User: What surface does this minibinder cover on its target, a DUF3060 domain-containing protein from Sphingomonadaceae?

Target: MMLICTVLATATLSGASAAQTTFEGAGQESRLDCDGGEAHITGASNRITVDGPCELLSVEGAGNIVSVDLSAKSAIRVVGSSNRITWRAPEKARPRISSTGAGNSIRRAQ

Starting binder: DDIDTTSDNKRELYIVLRRLSKIMKRLLKRGDMNPRAMKEYKKLQRLFKKLKNSTDDDGLDQLDFNVFDVD

The two are predicted to dock like this:
């Protein structure tokens, strides 16, 4: 029996688009790296540190605590409840911010 | 505690709740559920149910949020 396992590592080379880092979890603590691209977090009660620079941070869920290092041109999107986002950015840069839901907090780190 | 009540914002919240409910269900089956995470998920679920019940936008009425209703 010939197995045509053409294992195409064709999984491959989406590297031409912006990098995307995705996290899903609940009650976890983790560290992500945007590497100049995007971070997408979905979950509940996670504590996530996102190394940058990030062009986009997307947080979806409930009670997540996220610290992020942003690029000079960036955006933050939060959908859910009681998420707490603390961000840093170069010099005077500020992200475009969109927040949907209730009790979300998005603040610059000191 | 203001929730934005526009149709687009309610739909966005629903999509997130559905995605989150799938994650929570998977973790519950594996016994990996953190109690604090469950508490926060239930708070968001209750908040959305109040939003759904307080509006006449019935685009959301047929949606199923019952991942933890049998607890």
């Amino acid at each position: 029996m010939m197995l045509i396992c053409t294992v195409l590592a064709t999984a491959t080379l989406s590297g031409a688009s912006a990098a995307q880092t995705t996290f899903e979890g609940a009650g976890q603590e983790s560290r992500l790296d945007c590497d100049g691209g995007e971070a997408h977090i979905t979950g509940a009660s996670n504590r996530i540190t996102v190394d940058g620079p990030c062009e986009l941070l997307s947080v979806e869920g409930a009670g997540n605590i996220v610290s992020v290092d942003l690029s000079a041109k960036s955006a933050i999107r939060v959908v859910g409840s009681s998420n707490r986002i603390t961000w840093r950015a170069p010099e005077k840069a500020r992200p475009r911010i969109s927040s949907t839901g209730a009790g979300n907090s998005i603040r610059r780190a000191q | 505690d203001d929730i934005d009540t526009t149709s687009d914002n309610k739909r966005e919240l629903y999509i997130v709740l559905r995605r989150l409910s799938k994650i929570m269900k998977r973790l519950l089956k594996r016994g990996d559920m953190n109690p604090r995470a469950m508490k926060e998920y239930k708070k968001l679920q209750r908040l959305f149910k109040k939003l759904k019940n307080s509006t006449d936008d019935d685009g959301l009425d047929q949606l199923d949020f019952n991942v933890f209703d049998v607890d």

Reply: Two binder helices lie across neighbouring strands and loops rich in glycine and alanine, with the target's charged Glu24, Glu60 and Arg77 along the first helix. All structures and changes in binding here are computed, not measured. Mutations are made in the binder, and each variant is compared with the baseline, the best design so far.

User: Does Glu12Asp + Leu13Phe + Ile23Met enhance binding?

Reply: No, it reduces predicted binding. The shorter Asp12 loses the salt bridge to target Arg77 and the hydrogen bond to target Thr100, a plausible cost. Phe13 keeps leucine's contacts, while Met23 trades target Thr42 for Gly25 and Gly43.

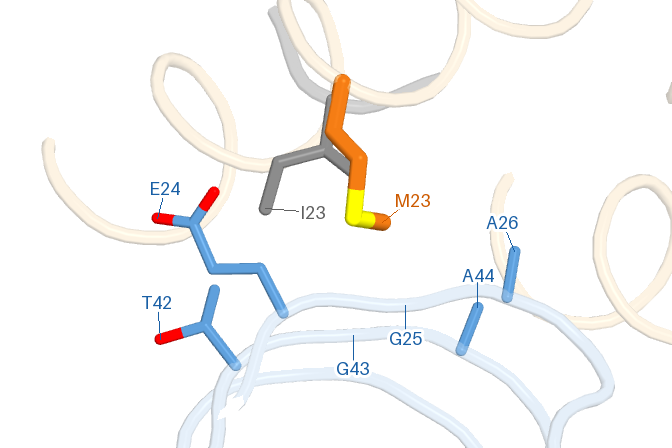
Ile23Met near target Glu24, Gly25, Thr42 and Gly43, with the old side chain gray, the new one orange and target residues blue. Each close-up shows one of several predicted models, with close polar atoms joined by dashes; the text counts only contacts that most of the models share.

User: Does Ile15Arg + Arg19Lys + Arg36Asp + Asp56Ser tend to improve or spoil binding?

Reply: It is predicted to improve it, and becomes the baseline. Arg15 adds a salt bridge to target Glu60, though near the like-charged Arg77, and Lys19 keeps its own bridge to Glu60. Asp36 retains a backbone hydrogen bond to target Ser45, Ser56 makes no lasting contact, and binder Glu12 loses target Val79 and Thr100. No single mutation can take the credit.

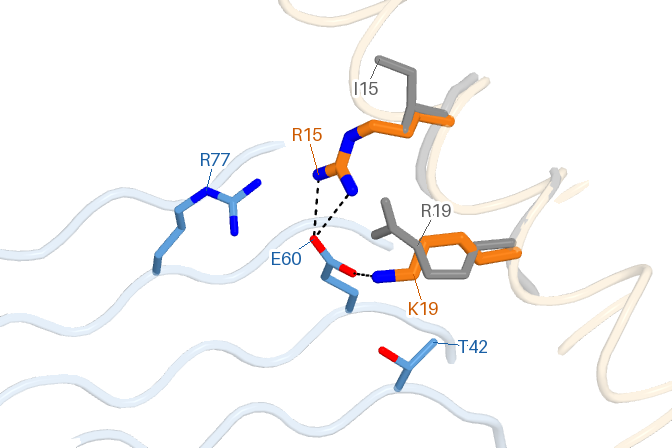
Arg19Lys and Ile15Arg with target Thr42, Glu60 and Arg77.

User: Is binding lost with Glu12Asn + Asn34Phe + Glu40Ile + Leu47Ile?

Reply: Yes, predicted binding falls sharply, and no reliable complex emerges. Neutral Asn12 cannot form the salt bridge to target Arg77, but the other mutations also disturb contacts, so the cause is unclear.

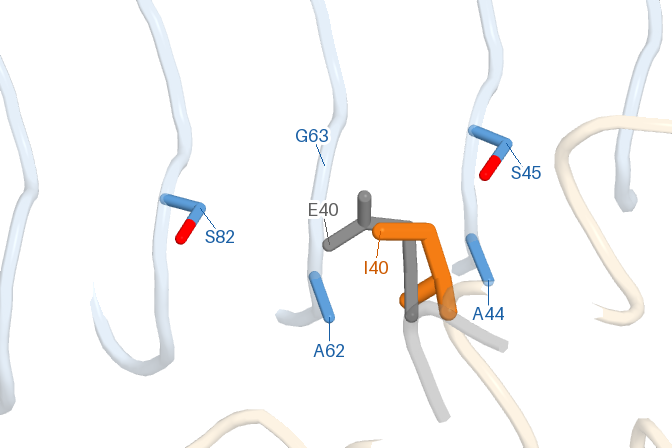
Glu40Ile near target Ala62 and Gly63.

User: Does Asn9Leu + Leu20Asn + Glu40Met strengthen binding?

Reply: No, it is modelled as far weaker. Leu20 lies on target Gly43 and Gly61, whereas Asn20 reaches only Gly43. Glycines leave the backbone exposed, and a polar amide probably covers it less well than leucine. Leu9 and Met40 keep their predecessors' contacts.

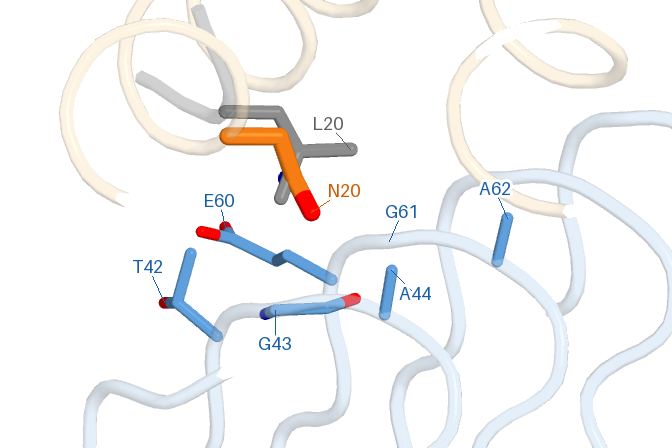
Leu20Asn near target Gly43 and Gly61.

User: Does Leu13Phe + Arg15Gln + Leu20Asp + Leu44Ala help or hurt?

Reply: It is predicted to hurt badly, leaving the binder's placement uncertain. Asp20 may bring a charge onto the target's glycines, while Ala44 offers less cover for target Ala62 and Gly80.

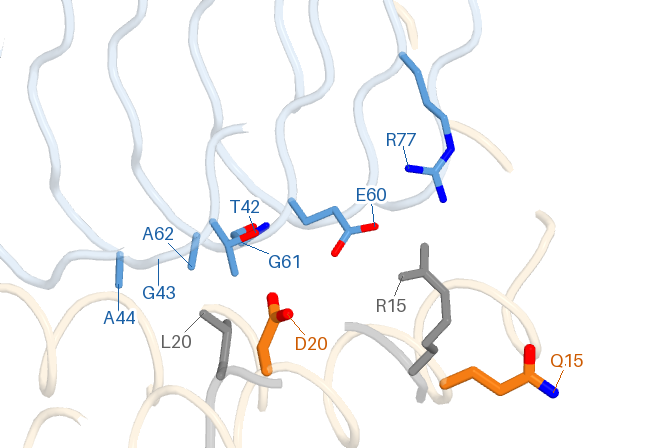
Leu20Asp and Arg15Gln near target Gly43, Glu60, Gly61 and Arg77.

User: Is binding lost with Arg18Leu + Leu20Thr + Met24Leu + Glu40His?

Reply: Yes, computed binding drops steeply. The shorter Thr20 misses target Gly61, and binder Ala37 slips off target Ala26. Leu24's new contact with target Ala44 evidently does not compensate. His40 keeps glutamate's contacts, and Leu18 stays off the interface.

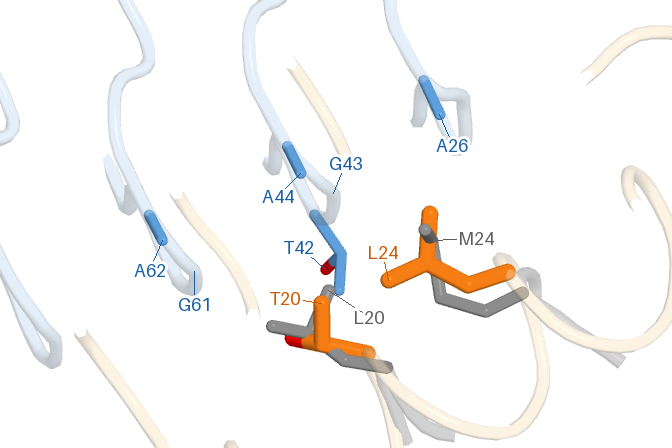
Leu20Thr and Met24Leu near target Ala26, Gly43, Ala44 and Gly61.

User: Does Glu12Tyr + Lys19Arg + Asp36Gly enhance binding?

Reply: No, the prediction is weaker. Tyr12 rests on target Thr100 instead of pairing with Arg77, and Gly36 loses the hydrogen bond to target Ser45. Arg19 still bridges to target Glu60, but binder Arg15 no longer does.

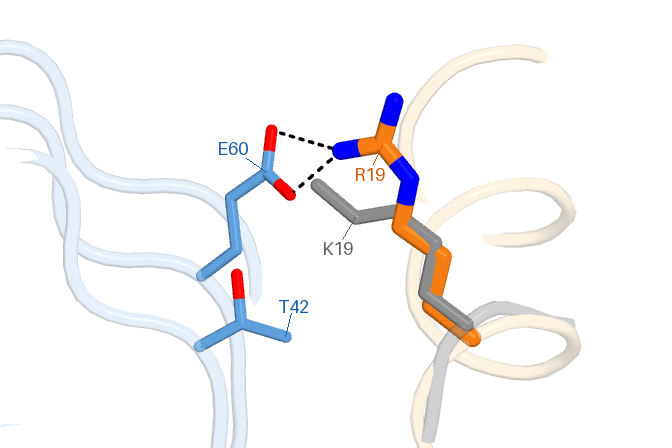
Lys19Arg with target Thr42 and Glu60.

User: Does Glu12Phe + Lys43Asp + Leu44Gly improve or spoil binding?

Reply: It spoils predicted binding severely, and no dependable arrangement is found. Phe12 has no charge for target Arg77. Gly44 removes the side chain covering target Ala62 and Gly80, and may also loosen the second helix.

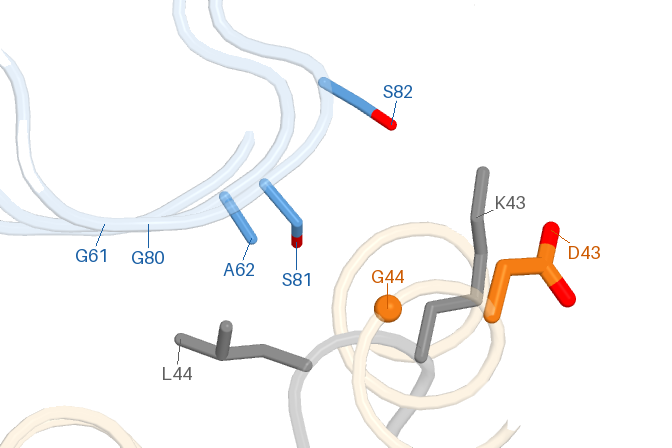
Leu44Gly and Lys43Asp near target Ala62, Gly80 and Ser82.

User: Does binding decline with Glu12Tyr + Arg15Gln + Ile23Val?

Reply: Yes, greatly, in the prediction. The salt bridges from binder positions 12 and 15 both disappear. Val23, one carbon shorter than isoleucine, keeps target Glu24 but loses Gly25 and Thr42.

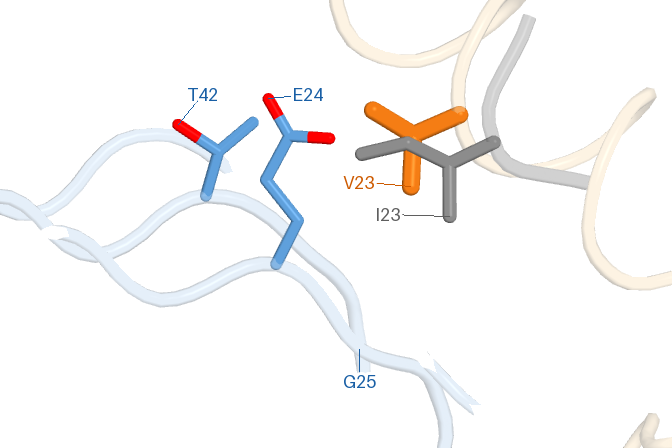
Ile23Val with target Glu24, Gly25 and Thr42.

User: Does Ile23Val + Arg26Lys + Ala37Gln enhance binding?

Reply: No, modelled binding is much reduced. Val23 only grazes the target, and Lys26 lacks arginine's salt bridge to target Glu24. Ala37 sits against target Ala26 and Ala44, but Gln37 makes only glancing contact. Binder residues 34, 36 and 40 also lose contacts, suggesting that glutamine props this end away.

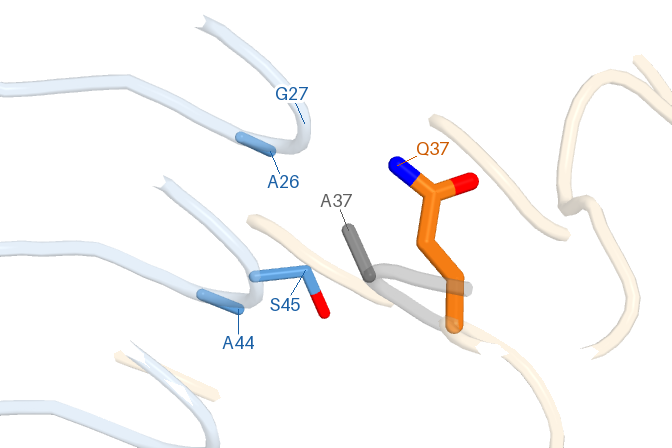
Ala37Gln with target Ala26, Gly27, Ala44 and Ser45.

User: Which way does Val16Phe + Asp36Leu + Glu40Ala move binding?

Reply: Sharply down, by prediction, with no trustworthy docking. Val16 fits against target Glu60 and Val79, where a phenyl ring may be too bulky. Ala40 also has less reach toward target Ala62 and Gly63.

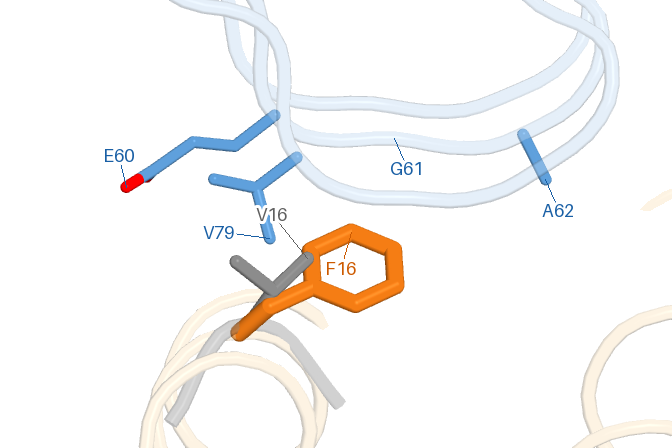
Val16Phe near target Glu60 and Val79.

User: Is binding lost with Val16Lys + Lys19Tyr + Ala37Leu?

Reply: Yes, a large loss is expected, and the complex is too uncertain to inspect. Tyr19 cannot form a salt bridge to target Glu60, and the other two mutations may crowd sites that hold small side chains.

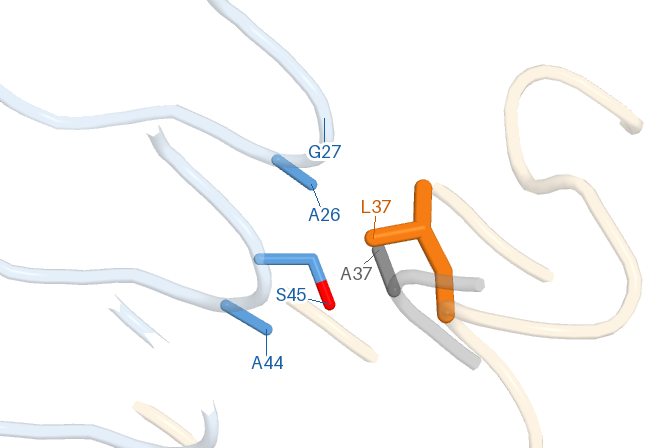
Ala37Leu near target Ala26 and Ala44.

User: Does Glu12Ala + Leu20Val + Lys43Asn + Leu44Ala strengthen binding?

Reply: No, predicted binding is far poorer. Ala12 gives up target Arg77, Ala44 only brushes the surface, and Asn43 has no lasting contact. Binder Arg15, Asn34 and Ala37 lose contacts too. Val20 still touches both target glycines, so the damage may lie elsewhere.

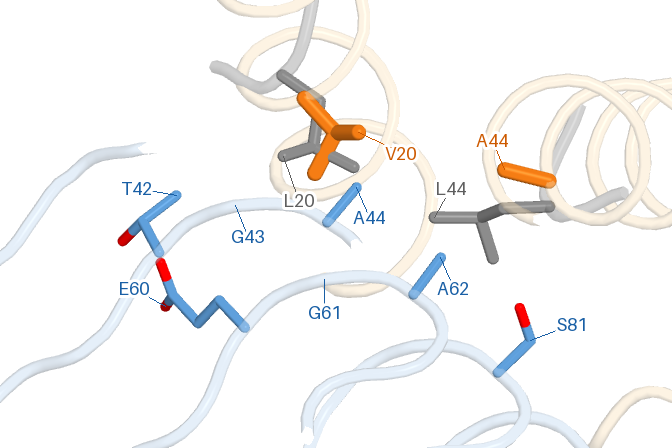
Leu20Val and Leu44Ala near target Gly43, Gly61, Ala62 and Ser81.

User: Does Arg15Ile + Leu20Ala + Gln62Glu help or harm binding?

Reply: It is predicted to do serious harm, with no convincing bound position. Ala20 is probably too short to cover target Gly43 and Gly61. Ile15 restores the starting residue, and binder position 62 has no regular contact in the baseline, so position 20 is the likeliest cause.

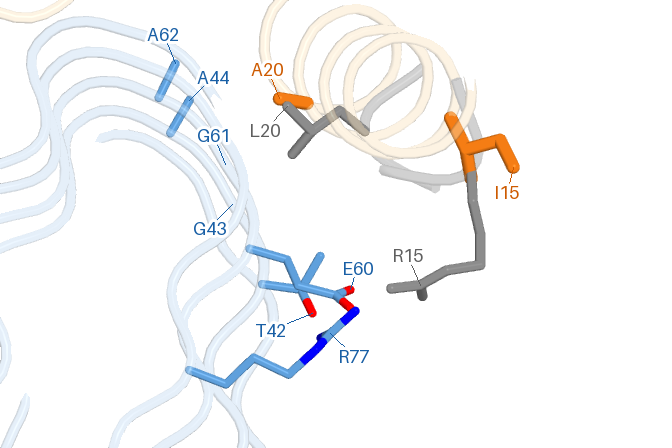
Leu20Ala and Arg15Ile near target Gly43, Glu60, Gly61 and Arg77.

User: Is binding lost with Arg15Lys + Leu27Met + Leu44Phe?

Reply: No, predicted binding is gained, and this becomes the baseline. Phe44 covers target Ala62 and Gly80 as leucine does, and its flat ring may suit that shallow patch. Lys15 drops both the bridge to target Glu60 and the like-charge approach to Arg77, so that bridge appears dispensable. Met27 only skims target Ala26, while binder Leu13 gains target Thr100. The contacts do not single out a cause.

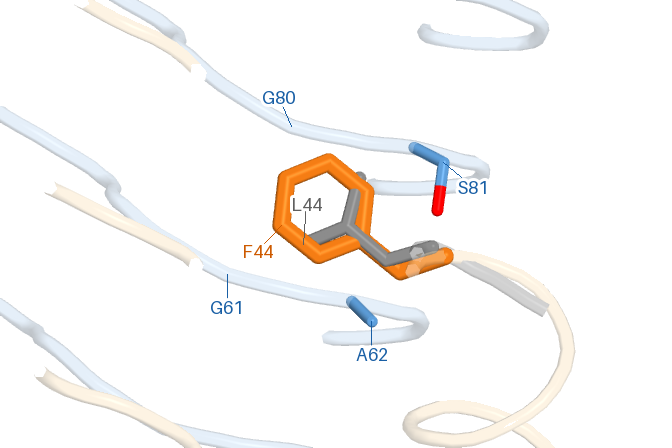
Leu44Phe with target Gly61, Ala62, Gly80 and Ser81.

User: Does Ile23Met + Asp36Asn + Ala37Met + Ser56Asp enhance binding?

Reply: No, computed binding is much weaker, although Met23 adds target Gly43 and Asn36 keeps its backbone hydrogen bond. Asp56 stays clear of the target. Met37 shifts from target Ala44 to Gly27, which binder Asn34 loses, again hinting that position 37 has little room.

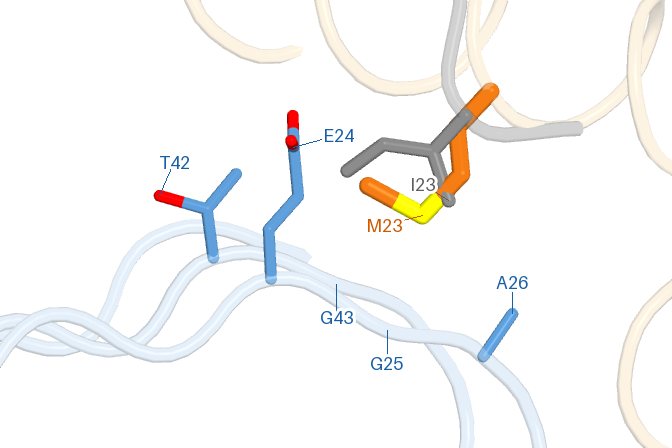
Ile23Met near target Glu24, Gly25, Thr42 and Gly43.

User: Which design is best overall?

Reply: The one carrying Ile15Lys + Arg19Lys + Leu27Met + Arg36Asp + Leu44Phe + Asp56Ser. It is predicted to bind far better than the start, with a confidently modelled interface.

Final binder: DDIDTTSDNKRELYKVLRKLSKIMKRMLKRGDMNPDAMKEYKKFQRLFKKLKNSTSDDGLDQLDFNVFDVD

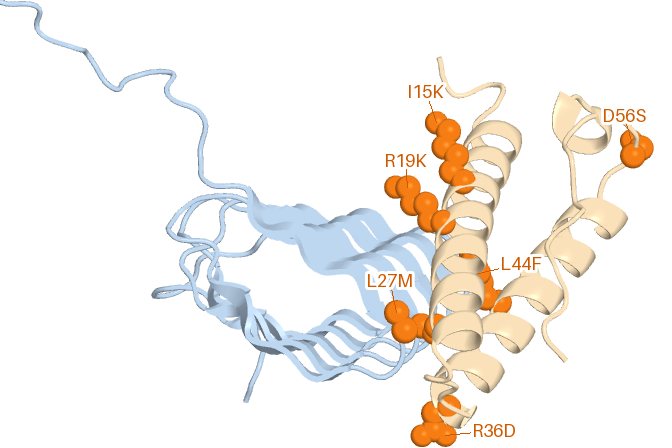
The whole final complex, with the target pale blue, the binder pale orange and side chains that differ from the start as orange spheres.

User: What does this target want from a binder?

Reply: The predictions favor nonpolar side chains fitted to its shallow surface: binder Leu20 over target Gly43 and Gly61, Ile23 over Gly25 and Thr42, and a large residue such as Phe44 over Ala62 and Gly80. Small ones suit binder position 16, valine against target Val79, and position 37, alanine against target Ala26 and Ala44.

They also favor binder Glu12 paired with target Arg77, lysine or arginine at binder position 19 paired with target Glu60, and keeping binder Glu40 against target Ala62 and Gly63.

They disfavor losing the charge or reach of Glu12, shortening Leu20 or making it polar, shrinking position 44, and enlarging positions 16 or 37. Since every variant combines mutations, each of these preferences is an inference.